A binder for this bacterial response regulator has to handle a chemically mixed site. Leucines and prolines offer nonpolar surface, but they lie among glutamates, an arginine and exposed loop backbone, all of which are costly to pull out of water without a polar partner. The binder here was a nanobody of 117 residues.

Target sequence: MILAIVDDMIFRGKVEEAAKQMGTPLTIAADAEAALRPGQGWSRVLIDLNLSGGDVVAMIRRLREAHPDVPVVGYCSHVQQNLKTQALEAGCTTVLPRSAFVQQLPELLSVETPPNIPE

Starting nanobody: QVQLVESGGGLVQAGDSLRLSCAASGRTLIILELGWFRQAPGKERERVASIRVALDITDYADSVKGRFTISRDNAKRTLYLQMNTLKPEDTAVYYCAAKTLSLWYYWGQGTQVTVSS

Predicted structure:
Amino acid sequence: MILAIVDDMIFRGKVEEAAKQMGTPLTIAADAEAALRPGQGWSRVLIDLNLSGGDVVAMIRRLREAHPDVPVVGYCSHVQQNLKTQALEAGCTTVLPRSAFVQQLPELLSVETPPNIPE
Amino acid sequence: QVQLVESGGGLVQAGDSLRLSCAASGRTLIILELGWFRQAPGKERERVASIRVALDITDYADSVKGRFTISRDNAKRTLYLQMNTLKPEDTAVYYCAAKTLSLWYYWGQGTQVTVSS
């Protein structure tokens, strides 16, 4: 299950429409509360680093503590280099500019098939 | 899809140095980690060295710390492994690997390194 933590209505709509077109199961939340519940398994977390109503860096740290190995992809404006660094240090796996996040939604929401792995 | 090709392997004597290269080609979207792995005959494949791409953090297996150095050249899309003070136990096929958002590794075909005593 992919979790998207997005409160901006335009970006939320883009993520929802892409997931619908791809048939990808998606959970959307306005904060990390859903991700921190015990026993919930996430395959990937997408997070808007400009969430209103809180300290997103602290939220990412709690997410990483609860889910040590889950990929966490943040996005923010390309000019927000300090926020990007803080998010990575808090436990984001990678941080994309907003334009790249929208462009790469198919990869971000894809249900992965195994690559060709030599045996 | 990313394609990885290793080069630079060979037969050397204990104490020698080698530098492995891994050229990346093709289309890739998001790479989380780049690394070198090795597999000796009859053994499981093991991680030798890696780079976590977002923060450029390197990590090494204990058996190679101080002797091996991973590096990359982003302009050339090439990953390197400098192997100094080679030992017979370093004999293996060395693989370049890239990890994507799928958490699966894409693998090169491997290059043989043989260290004679």

Residues are numbered sequentially along each chain, without an antibody numbering scheme. All structures and binding outcomes here were computed, and none was measured in an experiment.

In the starting model, the binder's CDR1 loop lay against the target's Q104, E107, L108 and T93, while CDR2 touched L88 and T94. CDR3 reached the target's R44, L108, P71, P114 and P115. Each trial changed the current lead, initially this design, and was compared with it.

## Trial 1: L101Y

L101Y, in CDR3, was predicted to weaken binding sharply. The binder's L101 had packed against the target's R44 and L108 and made a backbone hydrogen bond to R44. With tyrosine, no reliable binding arrangement emerged, perhaps because the ring was too large for that space.

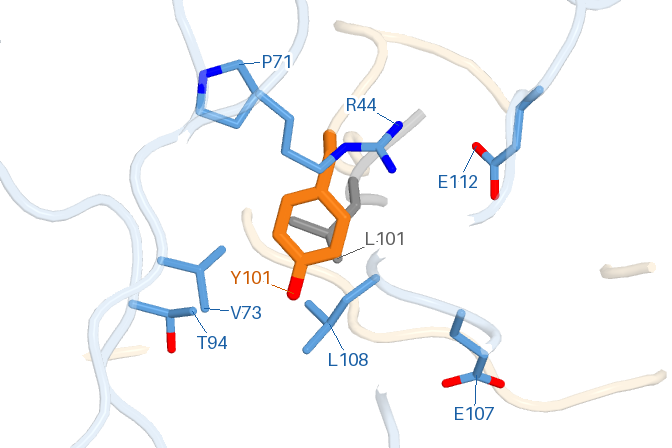
L101Y near target R44 and L108, with the old side chain in gray, the new one in orange and target residues in blue. The close-ups each come from a single predicted structure, whose polar contacts are dashed; the discussion ignores those that don't recur across predictions.

## Trial 2: L29F/L101N

Predicted affinity fell steeply with L29F/L101N. The binder's L29, in CDR1, had rested on target E107, but the variant could not be placed with confidence. Asparagine may have suited the nonpolar contact with target L108 poorly, although the paired substitutions could not be separated.

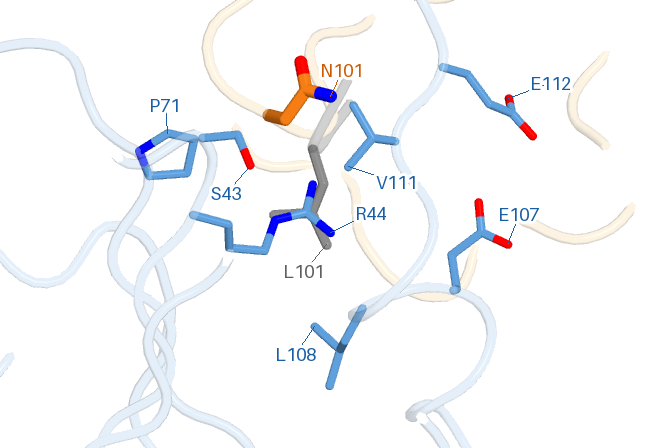
L101N beside target R44, E107 and L108.

## Trial 3: L55M/L101D

L55M/L101D was computed to be highly unfavorable. It replaced the CDR2 leucine that touched target L88 and put a negative charge at binder position 101, leaving no dependable model of the complex. Aspartate might pair with target R44, but could also be costly to bury beside L108. The starting design remained the lead.

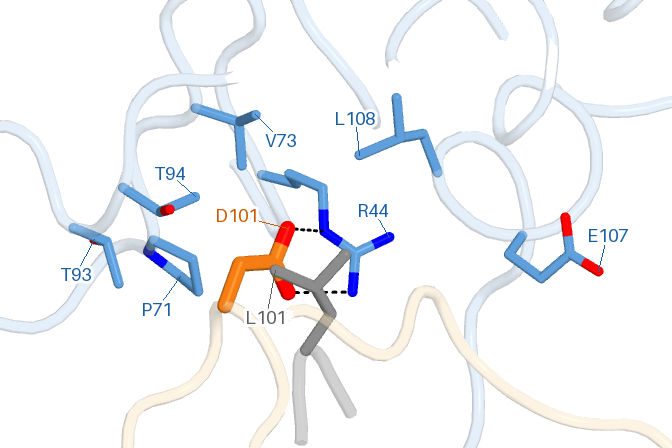
L101D with target R44, V73 and L108.

## Trial 4: S102N/Y105Q

The CDR3 pair S102N/Y105Q was predicted to strengthen binding and became the current lead. The binder's S102 had only grazed target R44 and E112. N102 hydrogen-bonded to R44 and to the backbone of S110 and E112, and packed against V111 and E112. At binder position 105, a tyrosine that skimmed target P115 and I117 gave way to a glutamine hydrogen-bonded to E112.

Amides both donate and accept hydrogen bonds, which plausibly suited this polar stretch, though neither substitution was tested alone. Nearby, the binder's L103, W104 and Y106 lost their packing on target P71, P114 and P115, respectively, while its framework residue R45 gained contact with I117.

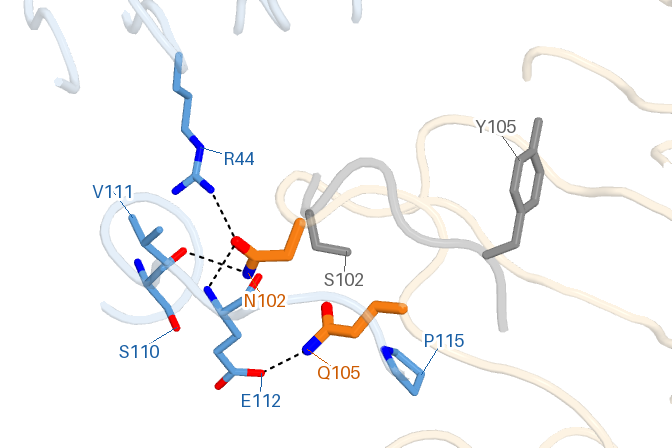
S102N/Y105Q among target R44, S110, V111 and E112.

## Trial 5: L103G

L103G was predicted to boost binding and was carried forward. In the lead, this CDR3 leucine had come to rest on target P114, which glycine hardly reached. The contacts did not explain the gain, though glycine may have let the loop bend more comfortably.

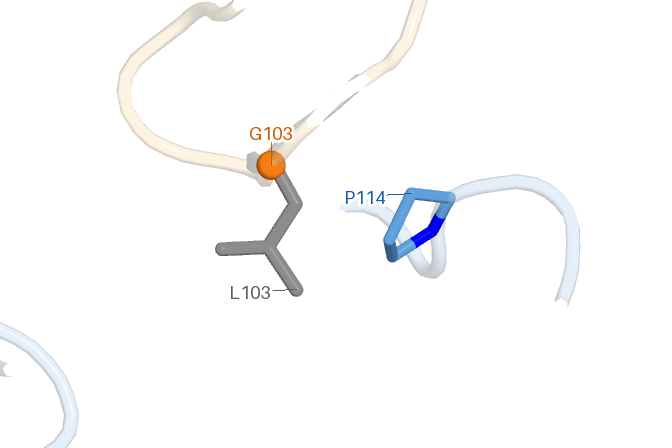
L103G next to target P114.

## Trial 6: L29F

L29F alone left predicted affinity essentially unchanged and was not kept. Phenylalanine lay against target E107 as leucine had, finding no new partner. This suggested that asparagine at binder position 101 had been the main liability in trial 2.

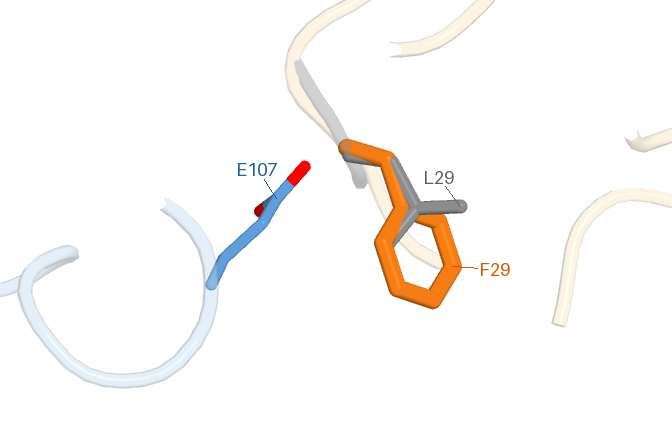
L29F beside target E107.

## Trial 7: A54G/N102D

A54G/N102D was expected to be a much weaker binder. In CDR2, glycine gave up most of alanine's contact with target L88. The binder's D102 formed a salt bridge with target R44 but lost asparagine's hydrogen bonds to the S110 and E112 backbone, and its neighbor L101 lost the backbone bond to R44.

New packing of binder L101 on target P71, and of binder Q105 on P115, did not compensate. Aspartate's side chain cannot donate hydrogen bonds as an amide does, a plausible cause, though A54G may have contributed.

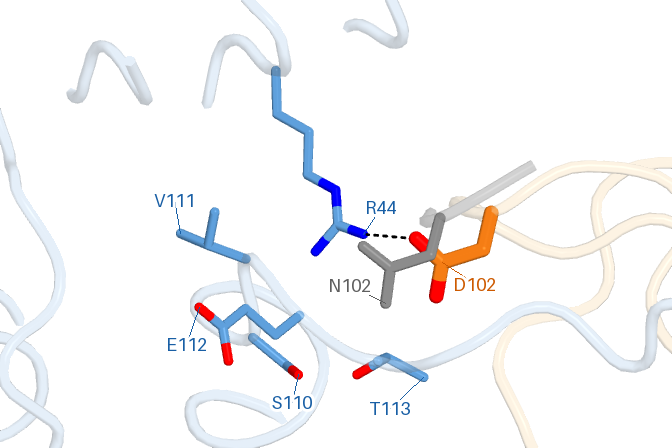
N102D with target R44, S110 and E112.

## Trial 8: L55G/L101P

L55G/L101P was predicted to diminish binding greatly, and the complex could not be modelled convincingly. Glycine removed the side chain that had packed on target L88 and E89. Proline constrained the binder's backbone just where it had bonded to target R44. Either change could have been responsible.

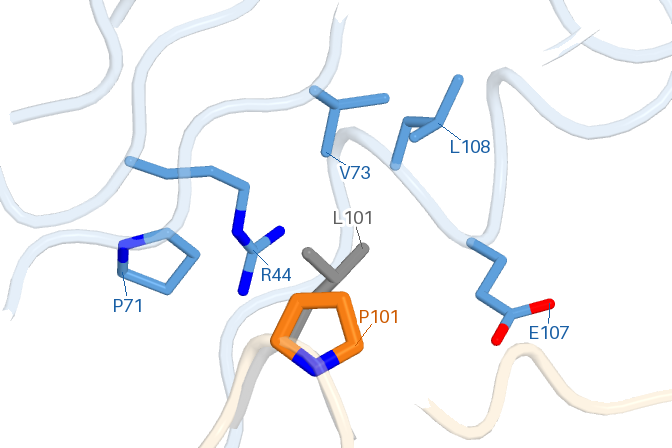
L101P laid onto the earlier design's pose, near target R44 and L108.

## Trial 9: L101V/Q105M

Predicted affinity rose with L101V/Q105M, which became the current lead. The binder's V101 preserved leucine's backbone hydrogen bond to target R44 and its packing on R44 and L108. M105 traded glutamine's hydrogen bond to target E112 for packing along E112, T113 and P114, and binder N102 gained a further hydrogen bond to S110.

Valine offered compact nonpolar bulk, unlike the earlier replacements' aromatic, polar or backbone-locking groups, while flexible methionine could follow the target's loop. How they shared the benefit was unresolved.

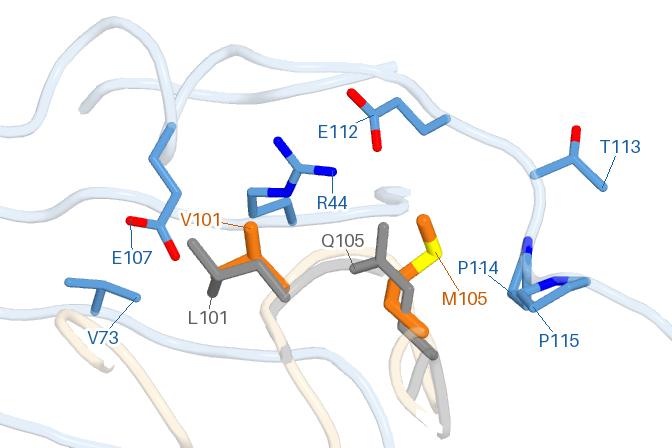
L101V/Q105M with target R44, E112, T113 and P114.

## Trial 10: L29F/I57S

L29F/I57S made no appreciable difference to predicted binding, so the lead stood. Phenylalanine firmed up a faint contact with target E107, and binder A54 picked up target T94. At position 57 in CDR2, neither isoleucine nor serine touched the target consistently.

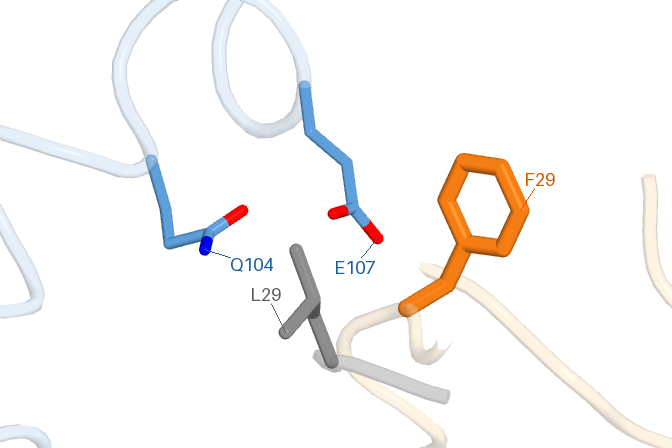
L29F near target Q104 and E107.

## Trial 11: I30N/L32S

The CDR1 pair I30N/L32S was computed to be unfavorable. The binder's I30 had packed across target Q104, E107 and L108, and its L32 against T93 and T94. The polar replacements made only glancing contacts, and new packing of binder V101 on target P71 did not offset this. Even polar target residues have carbon-rich surfaces, which the original side chains probably covered better.

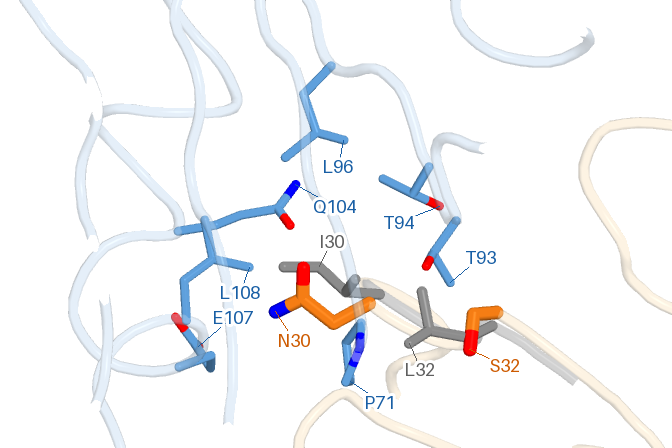
I30N/L32S facing target T93, T94, Q104, E107 and L108.

## Trial 12: L29F

Tried alone on the current lead, L29F was again computed to be about neutral and was set aside. This time both leucine and phenylalanine merely brushed target E107, consistent with a position at the rim of the interface.

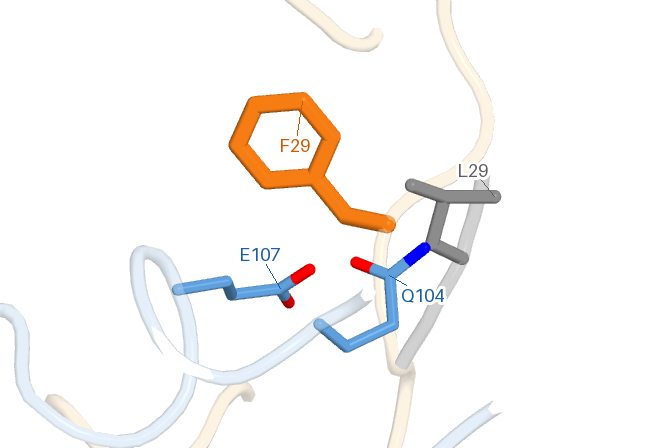
L29F alongside target Q104 and E107.

## Trial 13: L32W/N102F

L32W/N102F was predicted to weaken binding severely and yielded no trustworthy complex. Phenylalanine could not reproduce the side-chain hydrogen bonds from binder N102 to target R44, S110 and E112. Tryptophan may also have crowded target T93 and T94, where leucine had fitted.

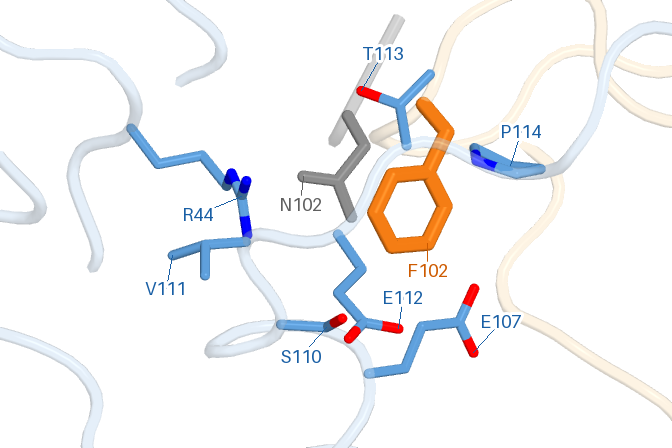
N102F amid target R44, S110, V111 and E112.

## Trial 14: L29Q/I30K

With L29Q/I30K, predicted affinity dropped a long way. The binder's Q29 had no persistent contact, and K30 retained only a trace of isoleucine's packing, at target E107. Despite the opposite charges, no salt bridge appeared.

The nanobody also shifted, so its V101 left target L108 and its N102 lost the hydrogen bonds to S110. Disturbing CDR1 thus seemed to unsettle CDR3 as well.

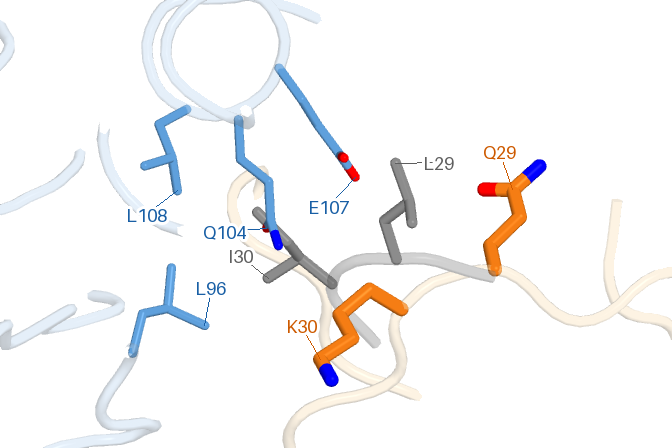
L29Q/I30K near target Q104, E107 and L108.

## Trial 15: I30Y/N102F

I30Y/N102F was expected to bind far more weakly, and its placement on the target was uncertain. Aromatic rings replaced both the isoleucine on target Q104, E107 and L108 and the asparagine bonded to R44 and the nearby loop. Poor fit at either site could account for the result.

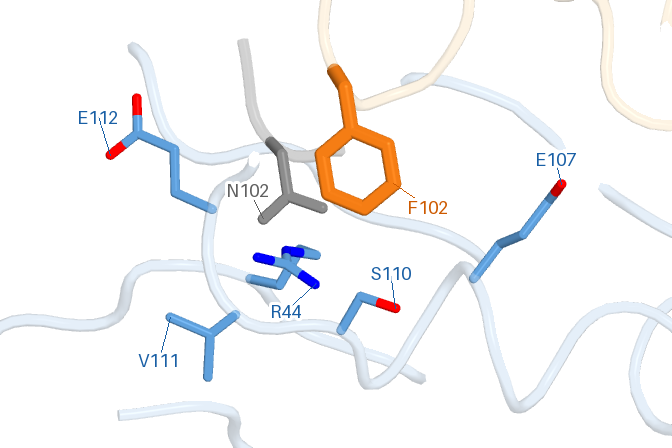
N102F beside target R44, S110 and E112.

## Trial 16: I30W

On its own, I30W was computed to be strongly unfavorable. Tryptophan packed on target L96 and Q104 and hydrogen-bonded to Q104, but gave up isoleucine's contacts with E107 and L108. Covering that part of the helix apparently mattered more than the new interactions, and being hydrophobic was not enough.

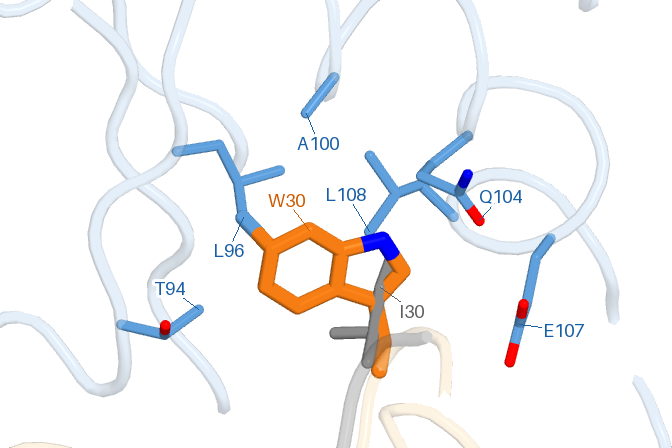
I30W with target L96, Q104, E107 and L108.

## Trial 17: I30L/N102W

I30L/N102W was predicted to diminish binding drastically, with no credible bound structure. Tryptophan was probably too bulky for asparagine's place between target R44 and the S110 to E112 loop. That left open whether leucine alone could have replaced the binder's I30 against target L108.

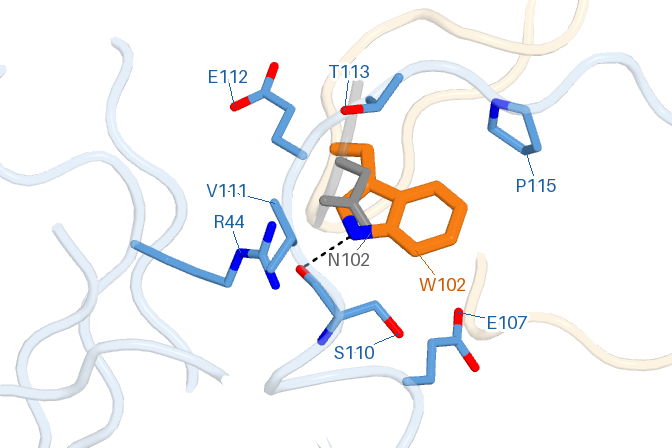
N102W near target R44, S110, V111 and E112.

## Trial 18: W104S

Predicted affinity fell markedly with W104S. This CDR3 tryptophan had only skimmed target P114 and P115, and serine made little more than a passing contact with T113. Yet binder V101 lost its packing on target R44 while gaining E107, and binder N102 lost its hydrogen bonds to R44 and the S110 backbone. The tryptophan may have supported the loop shape that positioned those neighbors.

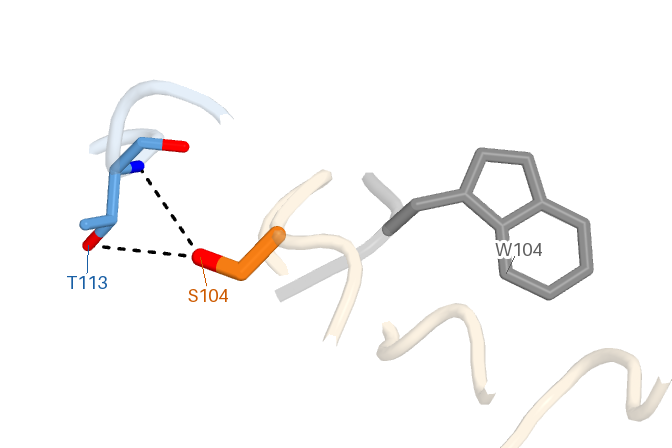
W104S next to target T113.

## What this target wants

The best design overall came from trial 9 and carried L101V/S102N/L103G/Y105M relative to the start. It was expected to be a far stronger binder than the starting nanobody, and its interface was modelled with confidence.

Final nanobody: QVQLVESGGGLVQAGDSLRLSCAASGRTLIILELGWFRQAPGKERERVASIRVALDITDYADSVKGRFTISRDNAKRTLYLQMNTLKPEDTAVYYCAAKTVNGWMYWGQGTQVTVSS

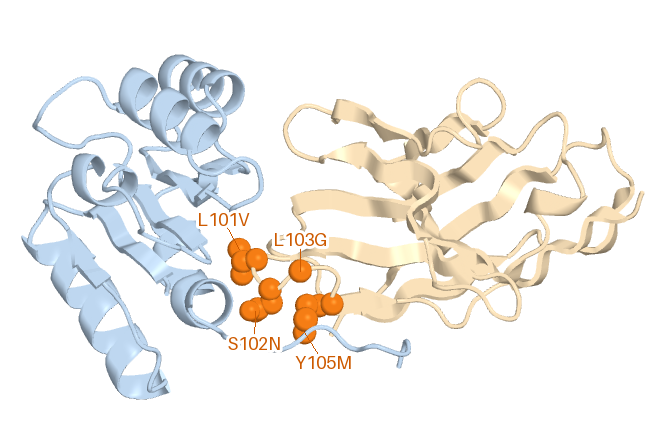
The final complex, with the target in pale blue, the binder in pale orange and side chains that differ from the start as orange spheres.

The predictions favor a polar CDR3 anchor flanked by well-fitted nonpolar residues. At binder position 102, they favor asparagine, hydrogen-bonding to target R44, S110 and the E112 backbone. Position 101 suits a modest aliphatic side chain, valine or leucine, packed on target R44 and L108 with its backbone bonded to R44. The rest of that loop fared best with glycine at 103, tryptophan at 104 and methionine at 105, the last lying along target E112 to P114.

In CDR1, the predictions favor isoleucine at 30 against target Q104, E107 and L108, with leucine at 32 on T93 and T94. The binder's A54 and L55 cover target L88, and its framework Y95 and W107 touch P118 and P115, though their individual contributions were not isolated. Positions 29 and 57 appear more forgiving.

The predictions argue against aromatic or charged residues at binder positions 30, 101 and 102, polar replacements at 30, 32 and 101, and proline at 101, although much of that evidence came from paired substitutions. They also caution against shrinking the binder's W104, which seemed to matter well beyond its slight contact with the target.